The target, an antitoxin of the HicB family from Actinomycetes: MSELNVTATRWEGGWELEIGPDQHTSVRSLAKARQQVVDFLDTVTPEVNHSTWTINIIPCLGGLEQAVRAAKQSTVQAALLSANAAKQSRNVARQLRNQGYTVADCAVILGVSRSRVSQLVNS

The starting design, an 85-residue minibinder: PSEEERKRSRRVQRRMMRLARKVIKDPKLKDRLVKLIYVNFGGEMDLEWNLNFLIYVINKLIKRFPEEKEQLLEIKKEAEKILSQ

Modelled complex:
């Protein structure tokens, strides 16, 4: 449906949420920011249901924004690499077993436990 | 908060909305500022917190709407007066 970017700026009382240049609300904690924006918009524009909107809370971090994005991207890439490694391990474990290598030998070859070999073959 | 605190907060909310409606010249800014006061003062935060947030927002609005600086300052001064009570 709709997507909205809301800038969050730290102030003495919490986080100021800027929905537009003249639309401002606030929360004490970023965890409540999405719901506060939905509640604000539902009150101001009651003919629209904002609960299904994609609301992106974008904190102003004084120059740390790129570092946060990089850390998040690294976490995503690590998860993808882990998933790919598991897929490769499944494929190789199955091939090794099909060629007659014992579970014990597969474990040594792949650098995993015997129970992990069984999981890989049967998954 | 007590029922008396809630009544005072609603009274201040209406007072600040009336002031914004009276002094702000640009119809779009007027409508948006009145709604900002309505929504934020109607939320879960106490009166002191809401007045401080309003002052914070007014300082930002002065920079974005310099033609309304005097009117915005009038609203800010009323909020500060209430805080000093």
């Amino acid at each position: 449906m709709s997507e909205l970017n809301v800038t969050a700026t730290r102030w003495e009382g919490g986080w100021e949420l800027e929905i537009g240049p003249d639309q401002h609300t606030s929360v004490r904690s970023l965890a409540k920011a999405r719901q506060q924006v939905v509640d604000f918009l539902d009150t101001v524009t009651p003919e629209v249901n904002h609960s299904t909107w994609t609301i992106n809370i974008i904190p102003c971090l004084g120059g740390l924004e790129q570092a946060v994005r990089a850390a998040k991207q690294s976490t995503v890439q690590a998860a993808l690499l882990s998933a790919n490694a598991a897929k490769q391990s499944r494929n190789v474990a199955r091939q090794l077993r099909n060629q007659g290598y014992t579970v014990a030998d597969c474990a040594v070859i792949l650098g995993v436990s015997r129970s992990r070999v069984s999981q890989l073959v049967n998954s | 908060p007590s029922e008396e605190e809630r009544k005072r907060s609603r009274r201040v909310q209406r007072r600040m909305m009336r002031l914004a409606r009276k002094v702000i010249k640009d119809p779009k800014l007027k409508d948006r500022l009145v709604k900002l006061i309505y929504v934020n003062f109607g939320g879960e935060m106490d009166l002191e917190w809401n007045l401080n947030f309003l002052i914070y927002v007014i300082n930002k609005l002065i920079k974005r709407f310099p033609e309304e600086k005097e009117q915005l300052l009038e609203i800010k001064k009323e909020a500060e007066k209430i805080l000093s009570q």

The site centered on target strands carrying W11, E16 and the stretch from Q23 to V27. Around them lay loop residues such as G13, D22 and R28, and a target helix presenting F40, T43 and V44. The binder's second helix reached from target D22 across H24 and T25 to that helix, its third helix lay over the strands, and the loop between them approached target R28. Every structure and every effect on binding described here was computed, and none was measured.

Each variant carried one swap in the parent sequence, meaning the best binder up to that point. The first, F53Y, left predicted affinity about where it was. Binder F53 lay against target W11, E16, H24, T25 and S26. Tyrosine kept most of that footprint and added hydrogen bonds to target E16 and the backbone of T25, but it lost contact with H24, as did binder L36 and N40. These losses may have offset the gains here and elsewhere, and phenylalanine stayed.

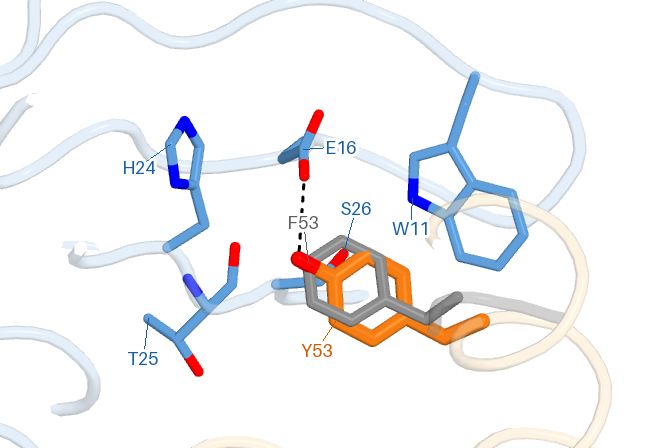
F53Y, with the old side chain in gray, the new one in orange, and target W11, E16, H24, T25 and S26 in blue. Only one of the repeated predictions is pictured each time, with dashes for its possible hydrogen bonds; only those that persist from model to model count as bonds in the text.

With W49H, predicted affinity rose sharply. The tryptophan, on the third helix, had touched target W11, G13 and S26 and formed a hydrogen bond to the G13 backbone. Histidine still met W11 and G13 but bonded to S26, while binder M45 gained contact with target V27. A smaller ring may have fitted more easily beside the strands, so the new hydrogen bond need not have been the cause. H49 entered the parent sequence.

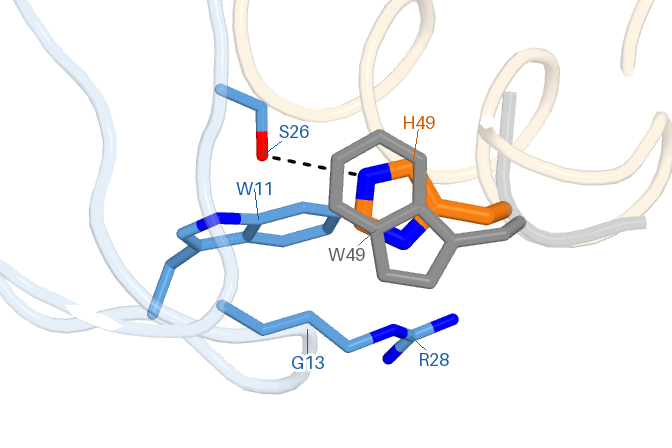
W49H beside target W11, G13, S26 and R28.

F53Q was strongly disfavored by the calculation. Where phenylalanine had bridged target W11, E16 and H24 through S26, glutamine left the binder without a reliable placement. A flexible, polar amide probably could not replace the broad face of an aromatic ring.

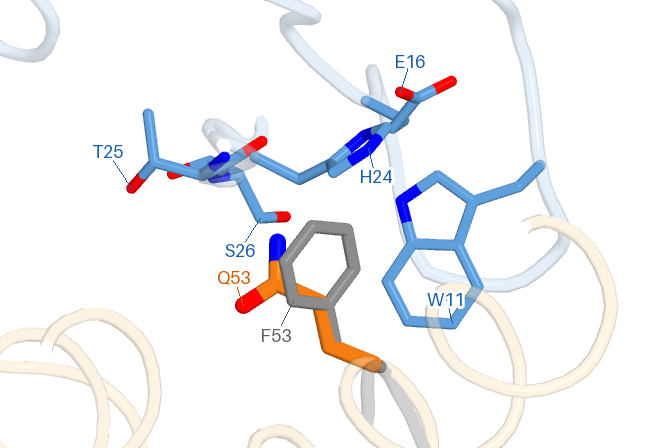
F53Q laid onto the parent's pose, with target W11, E16, H24, T25 and S26.

F53E made the design much less likely to bind, by the model. No dependable complex emerged, so there were no new contacts to read. In the parent's arrangement, glutamate would have removed the ring beside target W11 and brought a negative charge near target E16, both plausible costs.

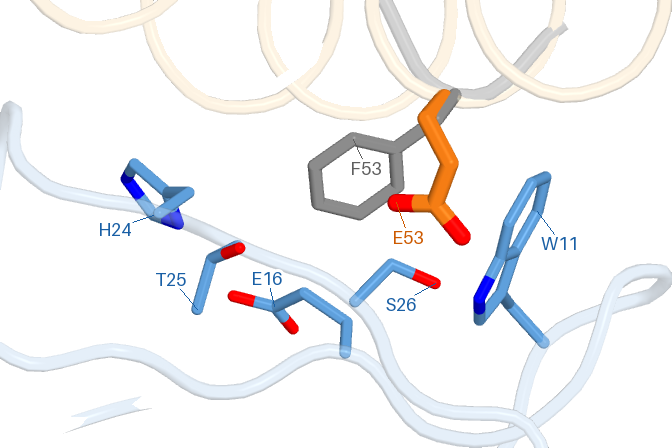
F53E superimposed on the parent's pose, near target W11, E16 and H24 through S26.

H49I came out behind in the prediction. Isoleucine kept contact with target W11 but gave up G13 and the hydrogen bond to S26. It branches close to the backbone, and that shape may have kept it from lying along this surface as histidine did.

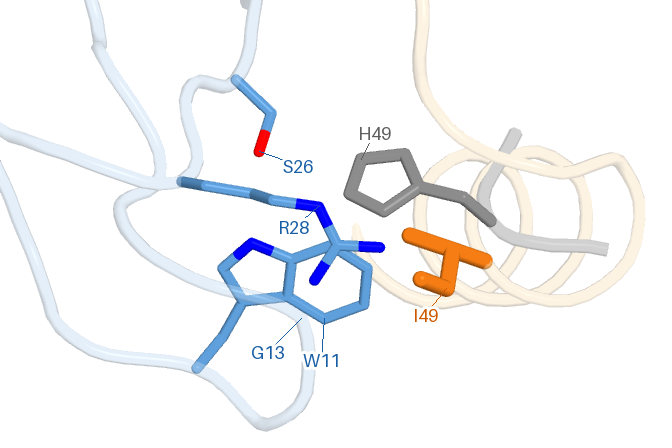
H49I with target W11, G13, S26 and R28.

In the binder's connecting loop, M45D was predicted to be harmless. Methionine had rested against target V27 and R28, whereas aspartate found no consistent partner, despite the positive charge of R28. Binder H49 picked up contact with target V27, perhaps compensating. With no advantage to the swap, the parent kept M45.

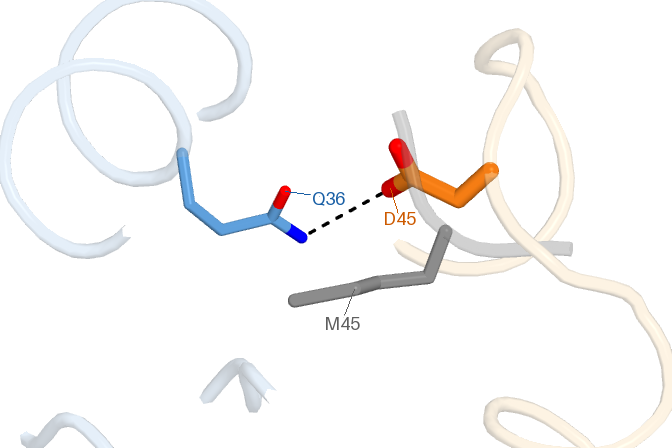
M45D near target Q36, with the old binder laid onto the new pose.

Predicted affinity fell steeply with F53V. The model could no longer settle on a position for the binder. Valine is hydrophobic but short and branched, which suggested that greasiness alone was insufficient and that spanning target W11 through to H24 and S26 took the reach and flatness of a ring.

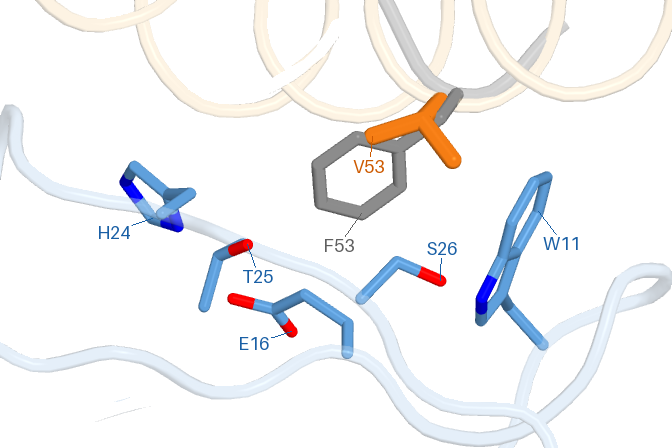
F53V placed on the parent's pose, among target W11, E16, H24, T25 and S26.

The calculation disfavored Y56N, one turn farther along the third helix. Like tyrosine, asparagine touched target W11 and formed a hydrogen bond to E16. Nearby, however, binder K60 lost its close packing with target E16 and its salt bridge to E18. The shorter side chain probably covered less of the strand surface, even with the same partners.

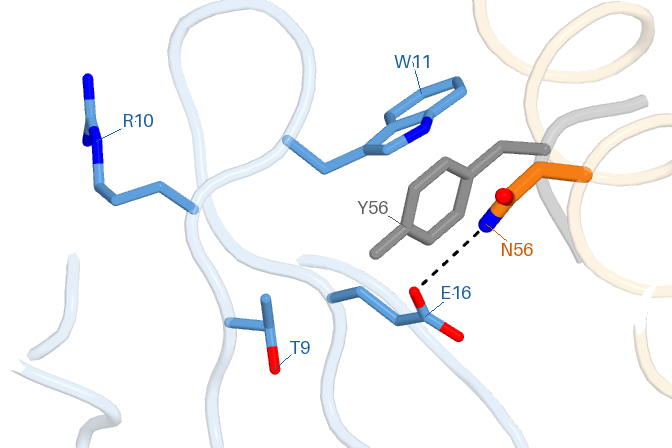
Y56N alongside target T9, R10, W11 and E16.

On the binder's second helix, N40F was predicted to be harmful. Asparagine had made hydrogen bonds to target T25 and the backbone of H24. Phenylalanine, whose side chain can form neither, only grazed H24, and binder R32, K35 and L36 also lost contacts. A bulky ring at this polar spot seemed to loosen the fit along the helix.

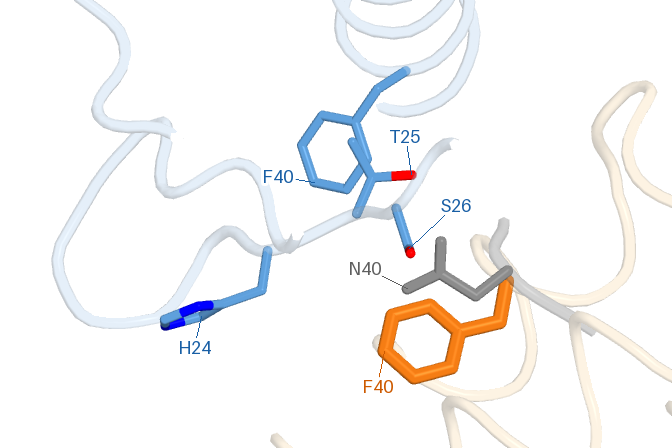
Binder N40F with target H24, T25, S26 and F40.

M45L made little difference to predicted affinity. Leucine only brushed target S26, V27, R28 and Q36, where methionine had sat more firmly against V27 and R28. As with aspartate, weakening those loop contacts appeared to cost little, and the parent sequence was unchanged.

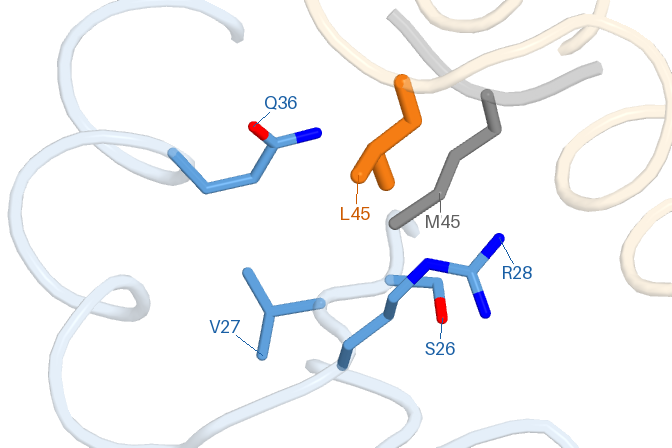
M45L near target S26, V27, R28 and Q36.

V39A came out ahead in the prediction. This position on the binder's second helix faced the target helix, and alanine touched target F40 and T43 just as valine had. Binder H49 gained contact with target S26, while binder R32, K35 and L36 lost theirs with target Q23, V44 and H24, respectively. The contacts did not explain the gain, although a smaller side chain may have eased crowding between the helices. A39 joined H49 in the parent sequence.

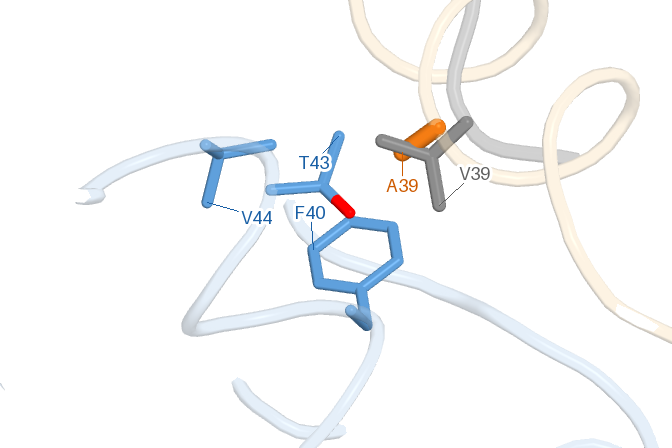
V39A facing target F40, T43 and V44.

Y56R ran about level with the new parent in the calculation. Arginine preserved contact with target W11 and replaced tyrosine's hydrogen bond to E16 with a salt bridge. Its long hydrocarbon stem probably supplied coverage that asparagine had lacked, but the charge brought no net benefit, and Y56 was retained.

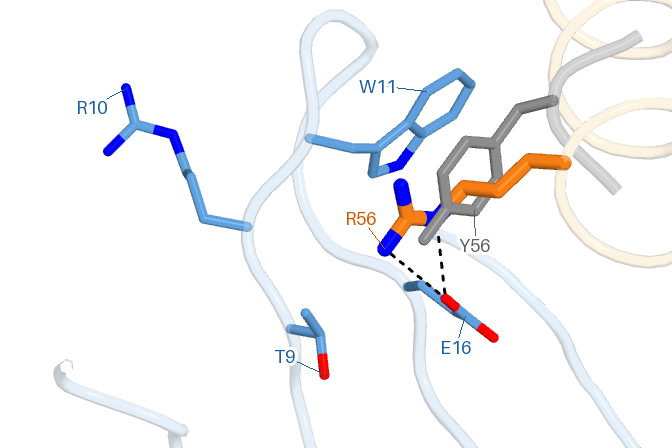
Y56R next to target T9, R10, W11 and E16.

N40H lowered predicted affinity. Histidine kept a hydrogen bond to target T25 and touched S26, but lost the bond to the backbone of H24. Phenylalanine had lost that bond too, suggesting that the site called for the size and geometry of asparagine's amide, beyond polarity alone.

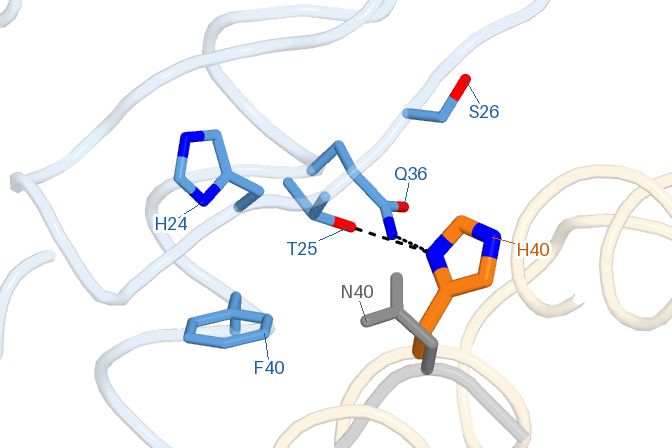
Binder N40H among target H24, T25, S26, Q36 and F40.

By the model, H49L was about as likely to bind as its parent. In this background, histidine lay against target S26 and R28 and formed a hydrogen bond to S26. Leucine instead met target W11, V27 and R28, so nonpolar contact could apparently stand in for the bond. It branches farther from the backbone than isoleucine, which may explain their different outcomes, though they were tried in different parents. H49 stayed.

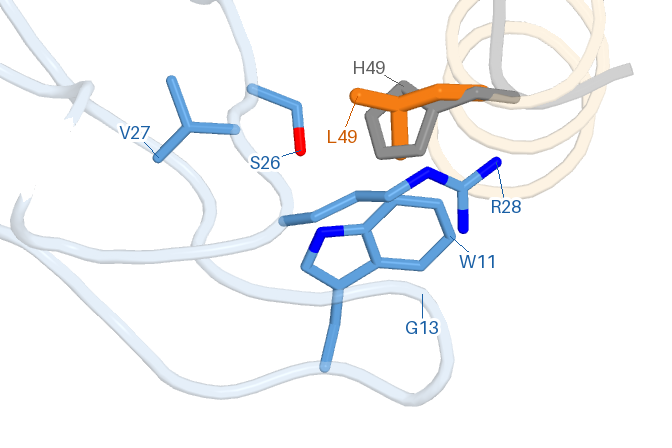
H49L with target W11, G13, S26, V27 and R28.

Y56M was neutral in the prediction and was not carried forward. Methionine lay against target W11 and E16 without tyrosine's hydrogen bond. Since asparagine had kept that bond and fallen behind, length and surface coverage seemed to matter more at this position.

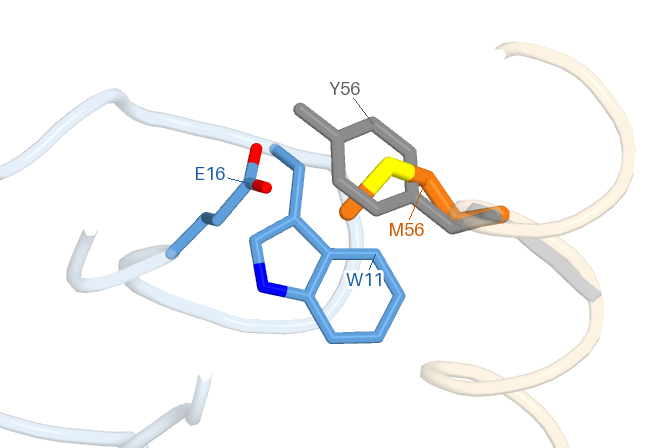
Y56M against target W11 and E16.

With H49R, the design was less likely to bind, by the model. Arginine formed a hydrogen bond to the backbone of target G13 but lost histidine's contacts with S26, and it placed its positive charge close to target R28. Repulsion between the two arginines was a likely cost.

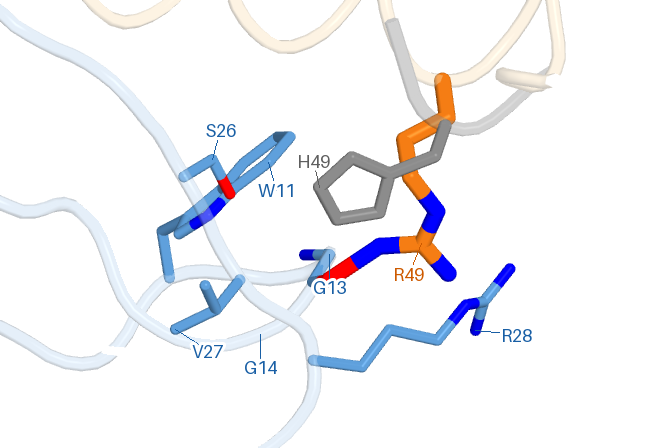
H49R beside target W11, G13, G14, S26, V27 and R28.

R32F, on the second helix, was favored by the calculation. Arginine had made a salt bridge with target D22 and a hydrogen bond to the backbone of P21. Phenylalanine gave up both and settled against target D22 and H24. Binder L36 also regained target H24, and binder K35 met target F40 and V44. Exposed salt bridges often contribute little because water competes for the charges, so closer packing along the helix may have been worth more. F32 was carried into the parent sequence.

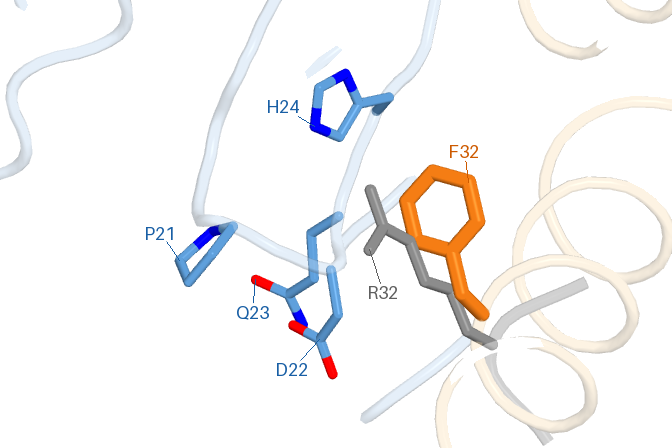
R32F near target P21, D22, Q23 and H24.

Predicted affinity held steady with M45N. Asparagine exchanged methionine's contacts with target V27 and R28 for a hydrogen bond to the backbone of S26. The loop position again appeared tolerant of quite different chemistry, and methionine remained.

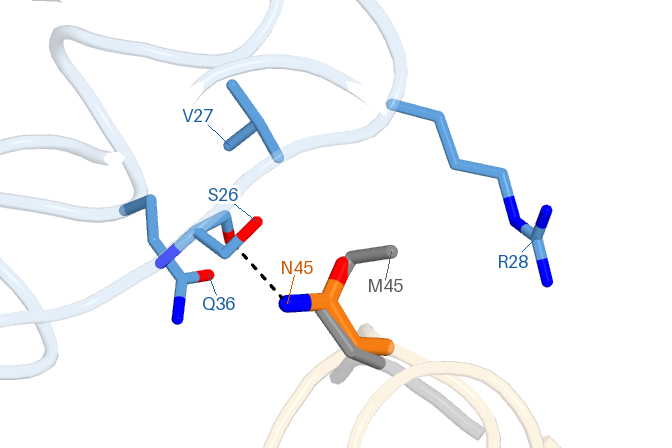
M45N with target S26, V27, R28 and Q36.

H49F was predicted to be neither helpful nor harmful. Phenylalanine kept histidine's contacts with target W11, S26 and R28 and added V27, while losing the hydrogen bond to S26. As with leucine, a medium-sized nonpolar side chain seemed an adequate substitute, and the parent kept H49.

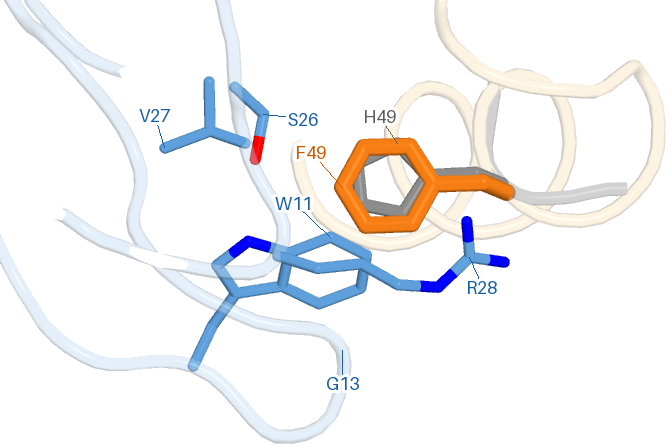
H49F among target W11, G13, S26, V27 and R28.

The best design overall was R32F/V39A/W49H, which came out far ahead of the start in the prediction and had a confidently modelled interface. Its sequence: PSEEERKRSRRVQRRMMRLARKVIKDPKLKDFLVKLIYANFGGEMDLEHNLNFLIYVINKLIKRFPEEKEQLLEIKKEAEKILSQ

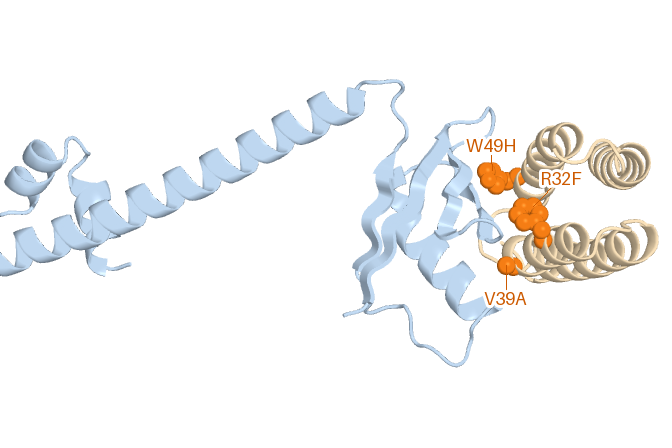
The whole final complex, with the target in pale blue, the binder in pale orange, and the side chains that differ from the start as orange spheres.

Against this target, the predictions favored an interface built around an aromatic ring at binder position 53, lying across target W11, E16 and the H24 to S26 stretch. Phenylalanine or tyrosine served, whereas glutamine, glutamate and valine brought the largest predicted losses. Binder position 40 did best with asparagine, bonded to target T25 and the H24 backbone, and poorly with the rings of histidine or phenylalanine. Binder position 56 called for a side chain long enough to cover target W11 and E16, such as tyrosine, methionine or arginine, and asparagine fell short.

At binder position 49, the calculation preferred a medium-sized side chain, with leucine and phenylalanine comparable to histidine. The things to avoid there were tryptophan's bulk, isoleucine's early branch and a positive charge beside target R28. Binder loop position 45 accepted every replacement tried. Along the binder's second helix, the predictions favored a small alanine over valine at position 39, facing target F40, and phenylalanine over arginine at position 32, against target D22 and H24.